# Fitting a helical minibinder to a DUF2808 protein

A binder at this site on the DUF2808 domain-containing protein from Oscillatoriales faces two kinds of chemistry: a largely nonpolar, proline-rich loop, and strands that mix charged side chains with aromatic rings. The starting design, a 63-residue minibinder, meets them with two helices. All complexes described here are computed models, and their binding outcomes are predictions rather than measurements.

Target sequence: MLSPDSAMRRVFLGIAVTGLLITAMPTPPSWAFRCSGLTVFGGVRRDRELKYCVQNGRENSWDRYWLKIPKEKVNLAISELRINYPENYRGEFNEDRIEVTVNGNKIDLDDAFWDRDNRFIQIYPTEAIPANTDIEIVLNNVRNPNFGGMFNFNALVVTRGGPPIPEYIGTWVLAIN

Starting binder sequence: NQQEADELEIREDAARILQEARDYMAAQGGMSGEEAERFMALVQERIAERRVFLRRQAAKRRQ

Backbone model:
């Protein structure tokens, strides 16, 4: 009795082997940062997508993220930056190695705090960040998740002269492979 | 004492946030009663969150 199950199993194994070969393609050189603009998933609107770069972009590795907020999103002076990340992002951050630059200049922070349980990072600059400036949040010494994917990191701000509550300004759709 | 100073800081922060909320509502040309109630609920959540942050900062200063 030549079983259709035997033929189907062989076909599935062949497909699985082919799929594995496809997923084993070489990664880019280490000197080439991985930046946003490759592919957009997760349903984030284009006008809400923020640009970023990662140093490695590889699962289960140490990394550095450059999370960018363009000056067009900074309509009022900013007193607090916040990053919310999804439950399926199982990476770890080092709150002692968080930096912020404003128009390319590093600024002083009163605090940078990672709440592991509630999955957010809060950053309190010593002085309010001026309106109409390019902001870059640098997360140094990040431990990437063991399993990669596309992760929506939500950017929120508290402003001076706006509502005194966190306001969503956009999303970094991080690709970790 | 230090506990009194820390609690005063928390009360002053809450008062500042409430004043900012009132100023924001005025700048919007007023809000409906329903909009204002929802907005003020979010402001109260923010004040509670700020209280946790300020207590954390006070604990850091004692290290």
């Amino acid at each position: 009795m030549l079983s259709p199950d035997s033929a189907m199993r062989r076909v599935f194994l062949g497909i699985a082997v082919t799929g594995l070969l496809i997923t084993a393609m070489p990664t880019p050189p280490s000197w080439a940062f991985r930046c946003s603009g490759l592919t957009v998933f997760g349903g984030v609107r284009r006008d809400r997508e923020l640009k970023y770069c990662v140093q490695n972009g590889r699962e289960n590795s140490w990394d550095r993220y450059w999370l960018k907020i363009p000056k067009e999103k900074v309509n009022l002076a900013i007193s607090e930056l916040r990053i919310n990340y999804p439950e399926n992002y199982r990476g770890e951050f080092n709150e002692d190695r968080i930096e912020v630059t404003v128009n390319g200049n590093k600024i002083d922070l009163d605090d940078a705090f990672w709440d592991r349980d509630n999955r957010f990072i809060q950053i309190y600059p010593t002085e309010a960040i001026p309106a109409n400036t390019d902001i870059e949040i640098v997360l140094n010494n990040v431990r990437n998740p063991n399993f990669g994917g596309m992760f929506n990191f939500n950017a929120l701000v508290v402003t001076r002269g706006g509502p005194p509550i966190p306001e969503y300004i956009g999303t970094w759709v991080l690709a970790i492979n | 004492n230090q506990q009194e100073a820390d609690e005063l800081e928390i009360r002053e922060d809450a008062a500042r946030i409430l004043q900012e909320a009132r100023d924001y509502m005025a700048a919007q040309g007023g809000m409906s009663g329903e909009e204002a109630e929802r907005f003020m609920a979010l402001v109260q959540e923010r004040i509670a969150e700020r209280r946790v942050f300020l207590r954390r900062q006070a604990a850091k200063r004692r290290q």

## Trial 1

The binder's second helix receives phenylalanine in place of Arg50, which only grazes target Tyr124. After this edit, the binder is predicted to hold the target far more loosely than the starting design does. No reliable pose emerges, so contacts cannot explain the loss, and the edit is dropped.

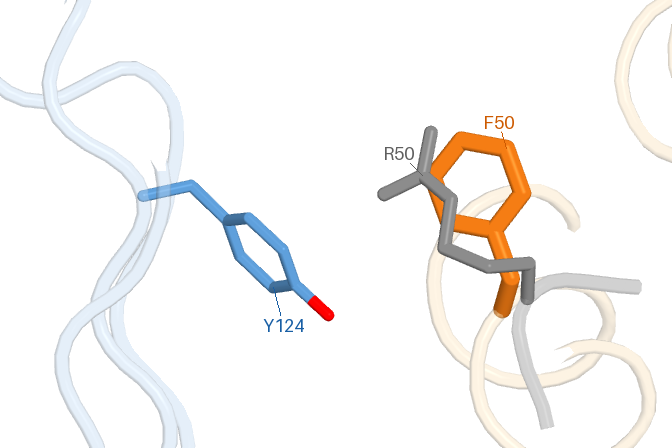
Phenylalanine (orange) in place of binder Arg50 (gray), with target Tyr124 (blue). Dashes in these pictures mark polar contacts in a single prediction; a bond that most other predictions lack is treated as absent in the text.

## Trial 2

The first helix takes phenylalanine in place of Tyr24, which rests on Gly162 and Pro163 of the target loop. Against the best design so far, the variant roughly ties on predicted affinity. The ring keeps both contacts, suggesting that the hydroxyl adds little, although binder Ala21 loses touch with target Pro164. Tyrosine stays.

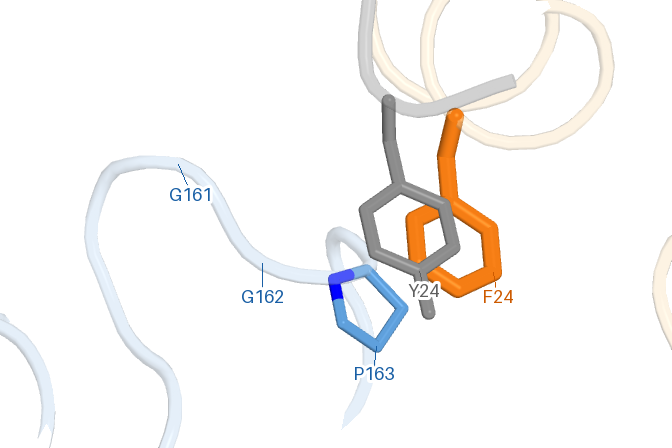
Phenylalanine in place of binder Tyr24, with target Gly161, Gly162 and Pro163.

## Trial 3

This edit puts valine in place of binder Arg50, at the edge of target Tyr124. It weakens predicted binding and is discarded. Valine finds no lasting partner. Since phenylalanine also fares poorly, this position may prefer a long polar or positive side chain near the target's acidic residues.

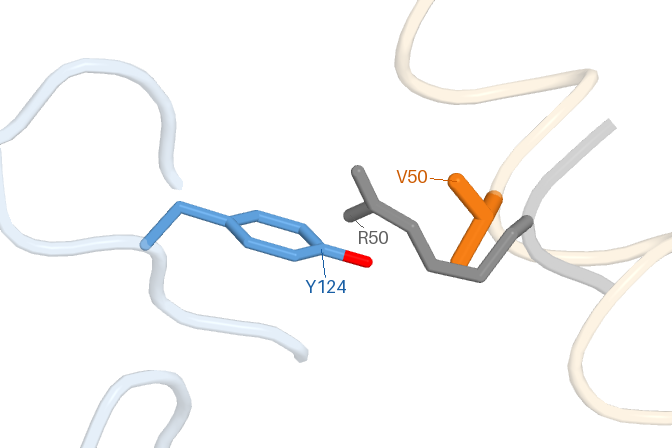
Valine in place of binder Arg50, with target Tyr124.

## Trial 4

Late in the second helix, leucine stands in place of Arg56, which lies against target Phe113. The variant is set against the best design so far, and its modelled binding is essentially indistinguishable. Leucine meets the same ring, which may need only a hydrocarbon surface to lean on. Arginine is retained.

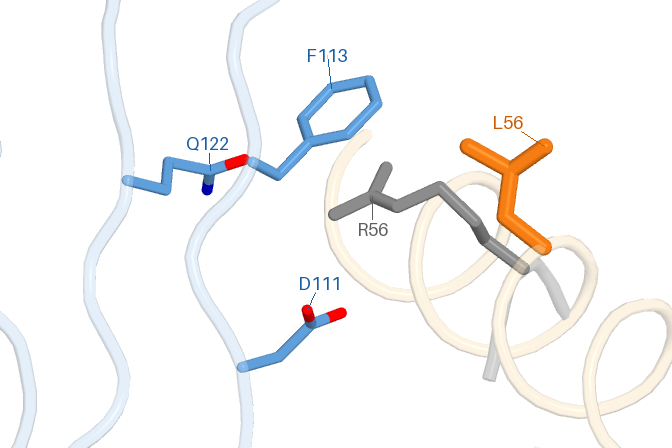
Leucine in place of binder Arg56, with target Asp111, Phe113 and Gln122.

## Trial 5

Histidine goes in place of binder Tyr24, the ring covering target Gly162 and Pro163. The model suggests that this leaves affinity about where it was. The smaller ring keeps only the Pro163 contact, so reaching Gly162 appears dispensable. The edit is not adopted.

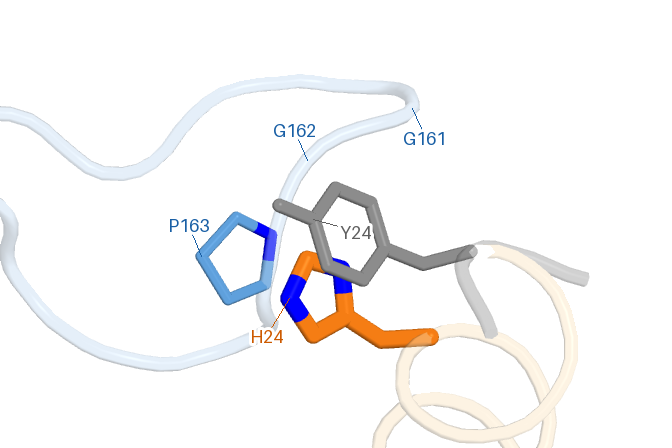
Histidine in place of binder Tyr24, with target Gly161, Gly162 and Pro163.

## Trial 6

The second helix takes isoleucine in place of Arg46, which forms a salt bridge with target Glu80, touches target Ile165 and sits near the like charge of target Arg82. What this produces is much weaker predicted binding, and arginine stays. The variant cannot be placed confidently, but a short, branched hydrocarbon presumably offers Glu80 no polar partner.

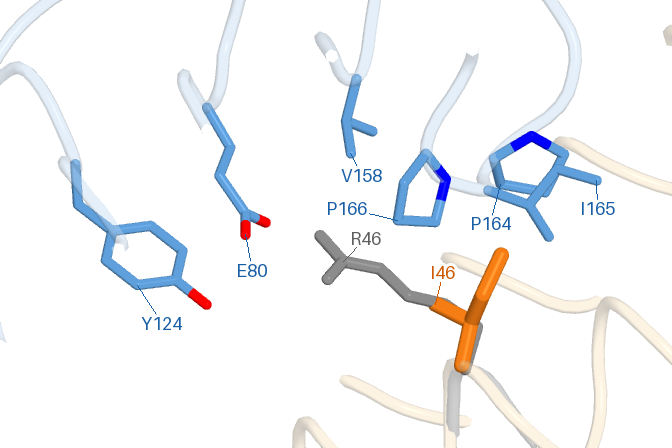
Isoleucine in place of binder Arg46, overlaid on the earlier pose, with target Glu80, Val158 and Ile165 among the residues drawn.

## Trial 7

Alanine goes in place of Leu42, a second-helix residue leaning on target Ile165. After this edit, the binder is expected to hold on about as tightly as the best design so far. Alanine still reaches Ile165, so leucine's bulk seems unnecessary. Binder Ala21 leaves target Pro164, and binder Arg46 no longer lies close to target Arg82. The edit is not kept.

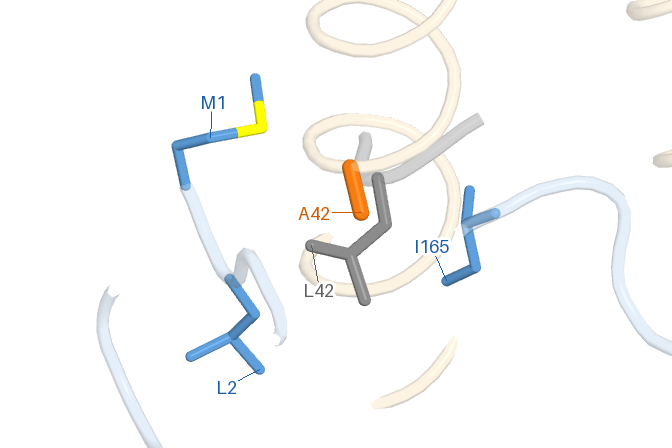
Alanine in place of binder Leu42, with target Met1, Leu2 and Ile165.

## Trial 8

The binder receives tyrosine in place of Arg46, the partner of target Glu80 and Ile165. Against the best design so far, this variant about ties on computed affinity. Tyrosine hydrogen-bonds to Glu80 and lies against it and target Val158, Pro164, Ile165 and Pro166, while binder Val43 gains contact with Ile165. Taken with isoleucine, this suggests that reach and a polar link to Glu80 matter more than charge itself. Arginine remains.

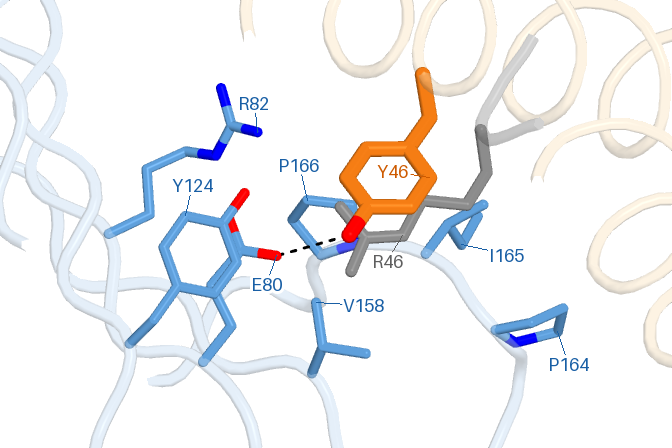
Tyrosine in place of binder Arg46, with target residues including Glu80, Val158, Pro164, Ile165 and Pro166.

## Trial 9

This edit puts glutamine in place of binder Leu42, which contacts target Ile165. It strengthens predicted binding and is carried forward. Glutamine keeps the Ile165 contact, joined by binder Val43. Binder Arg46 settles against target Pro164, hydrogen-bonds to its backbone and is clear of target Arg82, while binder Ile17 and Ala21 lose Pro164. Alanine also relieved the charge crowding without benefit, so the new backbone bond is a likelier explanation.

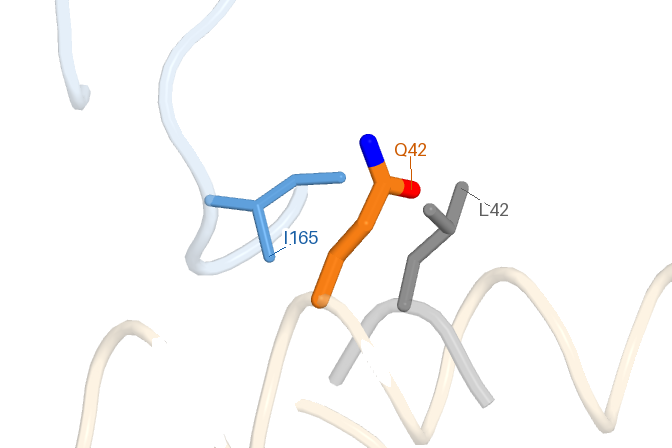
Glutamine in place of binder Leu42, with target Ile165.

## Trial 10

The second helix takes tyrosine in place of Phe39, whose ring spans target Pro163, Pro164 and Ile165. Set against the best design so far, now bearing Gln42, the variant shows far inferior modelled binding and is dropped. Tyrosine retains only Ile165, and among other shifts binder Arg50 loses a salt bridge to target Glu80. The hydroxyl may be hard to accommodate against this nonpolar loop, displacing the ring from the prolines.

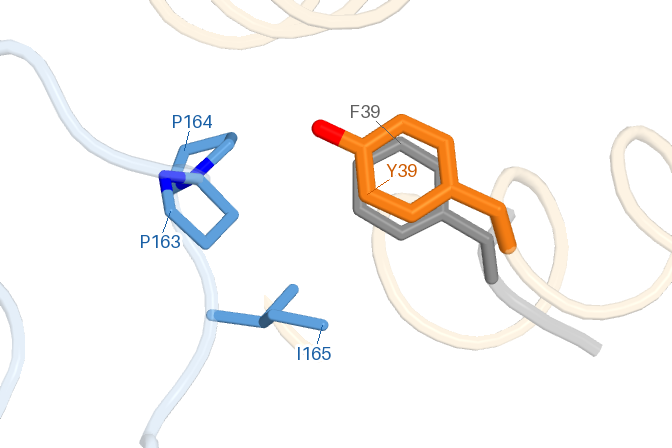
Tyrosine in place of binder Phe39, with target Pro163, Pro164 and Ile165.

## Trial 11

Farther along that helix, tyrosine stands in place of Phe53, which lies over target Asp110, Asp111 and Tyr124. The model suggests that this leaves affinity higher than before, and the edit joins Gln42. Tyrosine hydrogen-bonds to Asp111 and contacts target Phe113 and Tyr124. Among other changes, binder Arg50 trades its Glu80 salt bridge for a hydrogen bond to Tyr124, and binder Ile17 and Ala21 regain target Pro164. A hydroxyl probably suits this position because a carboxylate is there to accept its hydrogen.

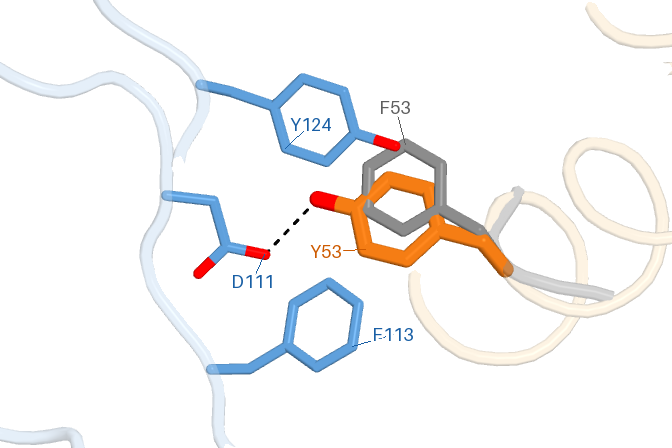
Tyrosine in place of binder Phe53, with the old binder overlaid on the new pose beside target Asp111, Phe113 and Tyr124.

## Trial 12

Methionine goes in place of Gln57, which brushes target Asp111 from the second helix. What this produces is essentially unaltered predicted binding. Methionine makes the same marginal contact, probably too slight for polarity to matter, and glutamine stays.

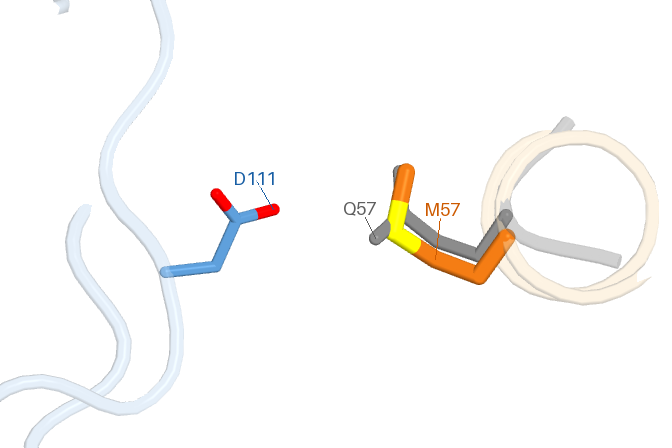
Methionine in place of binder Gln57, with target Asp111.

## Trial 13

The second helix receives glutamine in place of Val52, which has no consistent target contact. After this edit, the binder is predicted to hold on about as tightly as the best design so far. Glutamine finds no partner either, which likely explains the tolerance. Valine is retained.

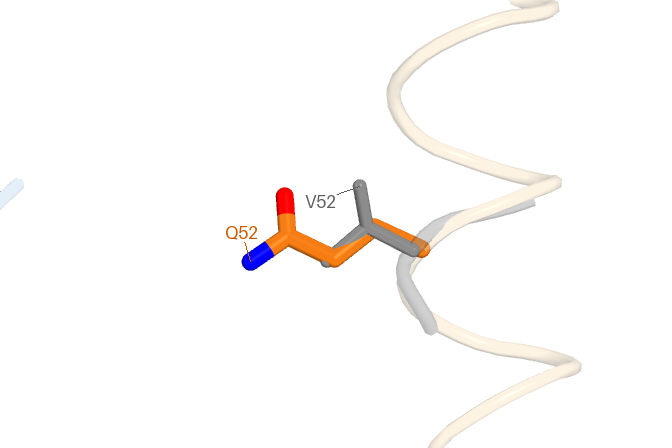
Glutamine in place of binder Val52, with no target residue near enough to draw.

## Trial 14

The first helix takes phenylalanine in place of Ile17, which rests on target Pro164. Against the best design so far, the variant loses heavily on predicted affinity and is discarded. The ring only skims Pro164, binder Ala21 loses that proline, and binder Phe39 loses target Pro163. New polar links, from binder Arg50 to target Glu80 and binder Tyr53 to target Asp110, do not compensate. The larger side chain plausibly disturbs the seating of the loop.

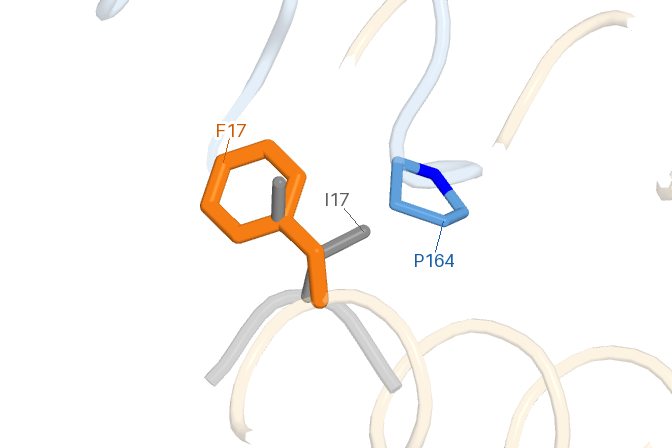
Phenylalanine in place of binder Ile17, with target Pro164.

## Trial 15

One helical turn onward, phenylalanine stands in place of binder Ala21, another neighbour of target Pro164. This weakens computed binding, so alanine stays. The ring makes only glancing contact with Pro164, and binder Ile17 loses its own. Here too there seems to be little room for bulk.

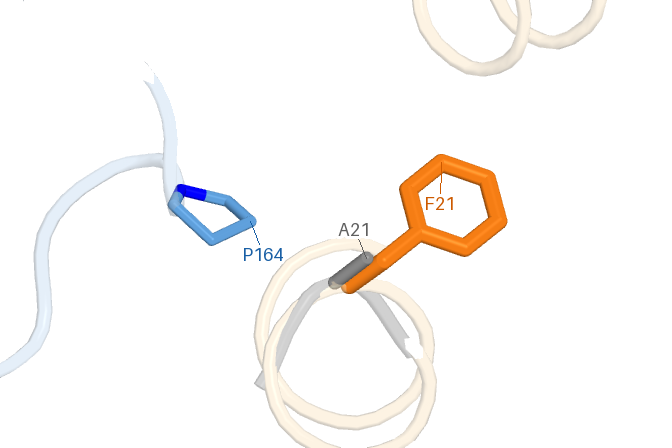
Phenylalanine in place of binder Ala21, with target Pro164.

## Trial 16

The second helix receives valine in place of Glu49, which forms a salt bridge with target Arg82. The variant is set against the best design so far, and its predicted binding is superior, so it is kept. Valine nestles against target Phe120 and Gln122, while binder Glu45 takes over the bridge to Arg82. At the target loop, binder Tyr24 replaces Ile17 and Ala21 on Pro164, binder Val43 regains Ile165, and binder Phe39 leaves Pro163. The gain may come from adding nonpolar contact while Arg82 remains paired.

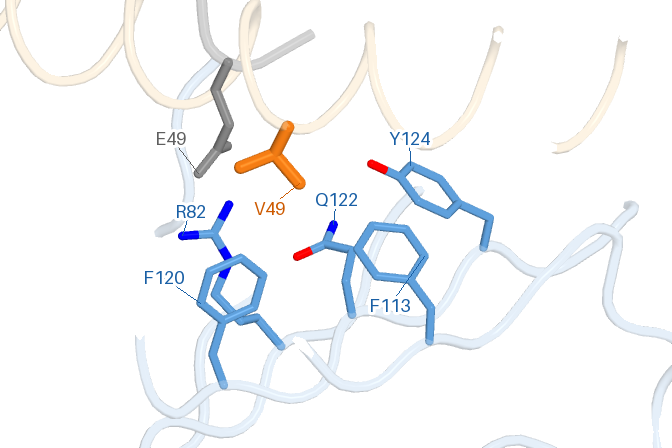
Valine in place of binder Glu49, with target Arg82, Phe113, Phe120, Gln122 and Tyr124.

## The resulting design

The overall best design carries glutamine in place of Leu42, valine in place of Glu49 and tyrosine in place of Phe53. Its interface is modelled with confidence, and it is predicted to bind far better than the starting design.

Final binder sequence: NQQEADELEIREDAARILQEARDYMAAQGGMSGEEAERFMAQVQERIAVRRVYLRRQAAKRRQ

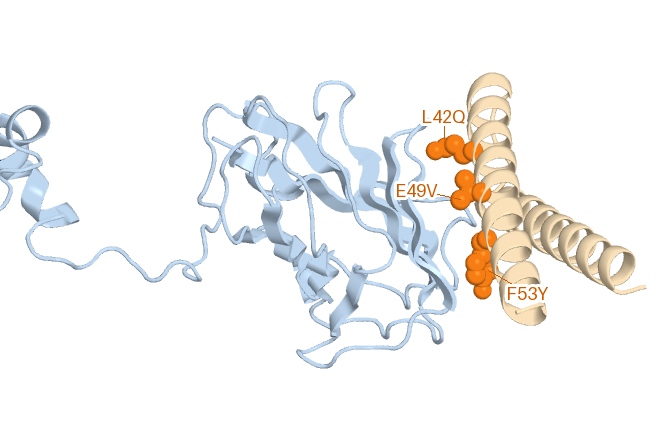
The final complex, with the target pale blue, the binder pale orange and the changed side chains as orange spheres.

## What this target wants

At the target loop, the predictions favor phenylalanine at binder position 39, without a hydroxyl, and glutamine at 42 beside target Ile165. Position 24 accepts each ring tried. Position 46 calls for a long side chain able to bond with target Glu80, either arginine or tyrosine, and arginine is preferred at 50.

Across the strands, the predictions favor valine at binder position 49 against target Phe120 and Gln122, with binder Glu45 pairing with target Arg82. They also favor tyrosine at 53, whose hydroxyl can serve target Asp111 or, in the final model, Asp110. Binder Arg56 and Lys60 complement this acidic patch, although positions 52, 56 and 57 each tolerate the edit tried.

The changes to avoid, by these predictions, are bulky rings at binder positions 17 and 21, a hydroxyl on the ring at 39, and purely nonpolar side chains at 46 and 50.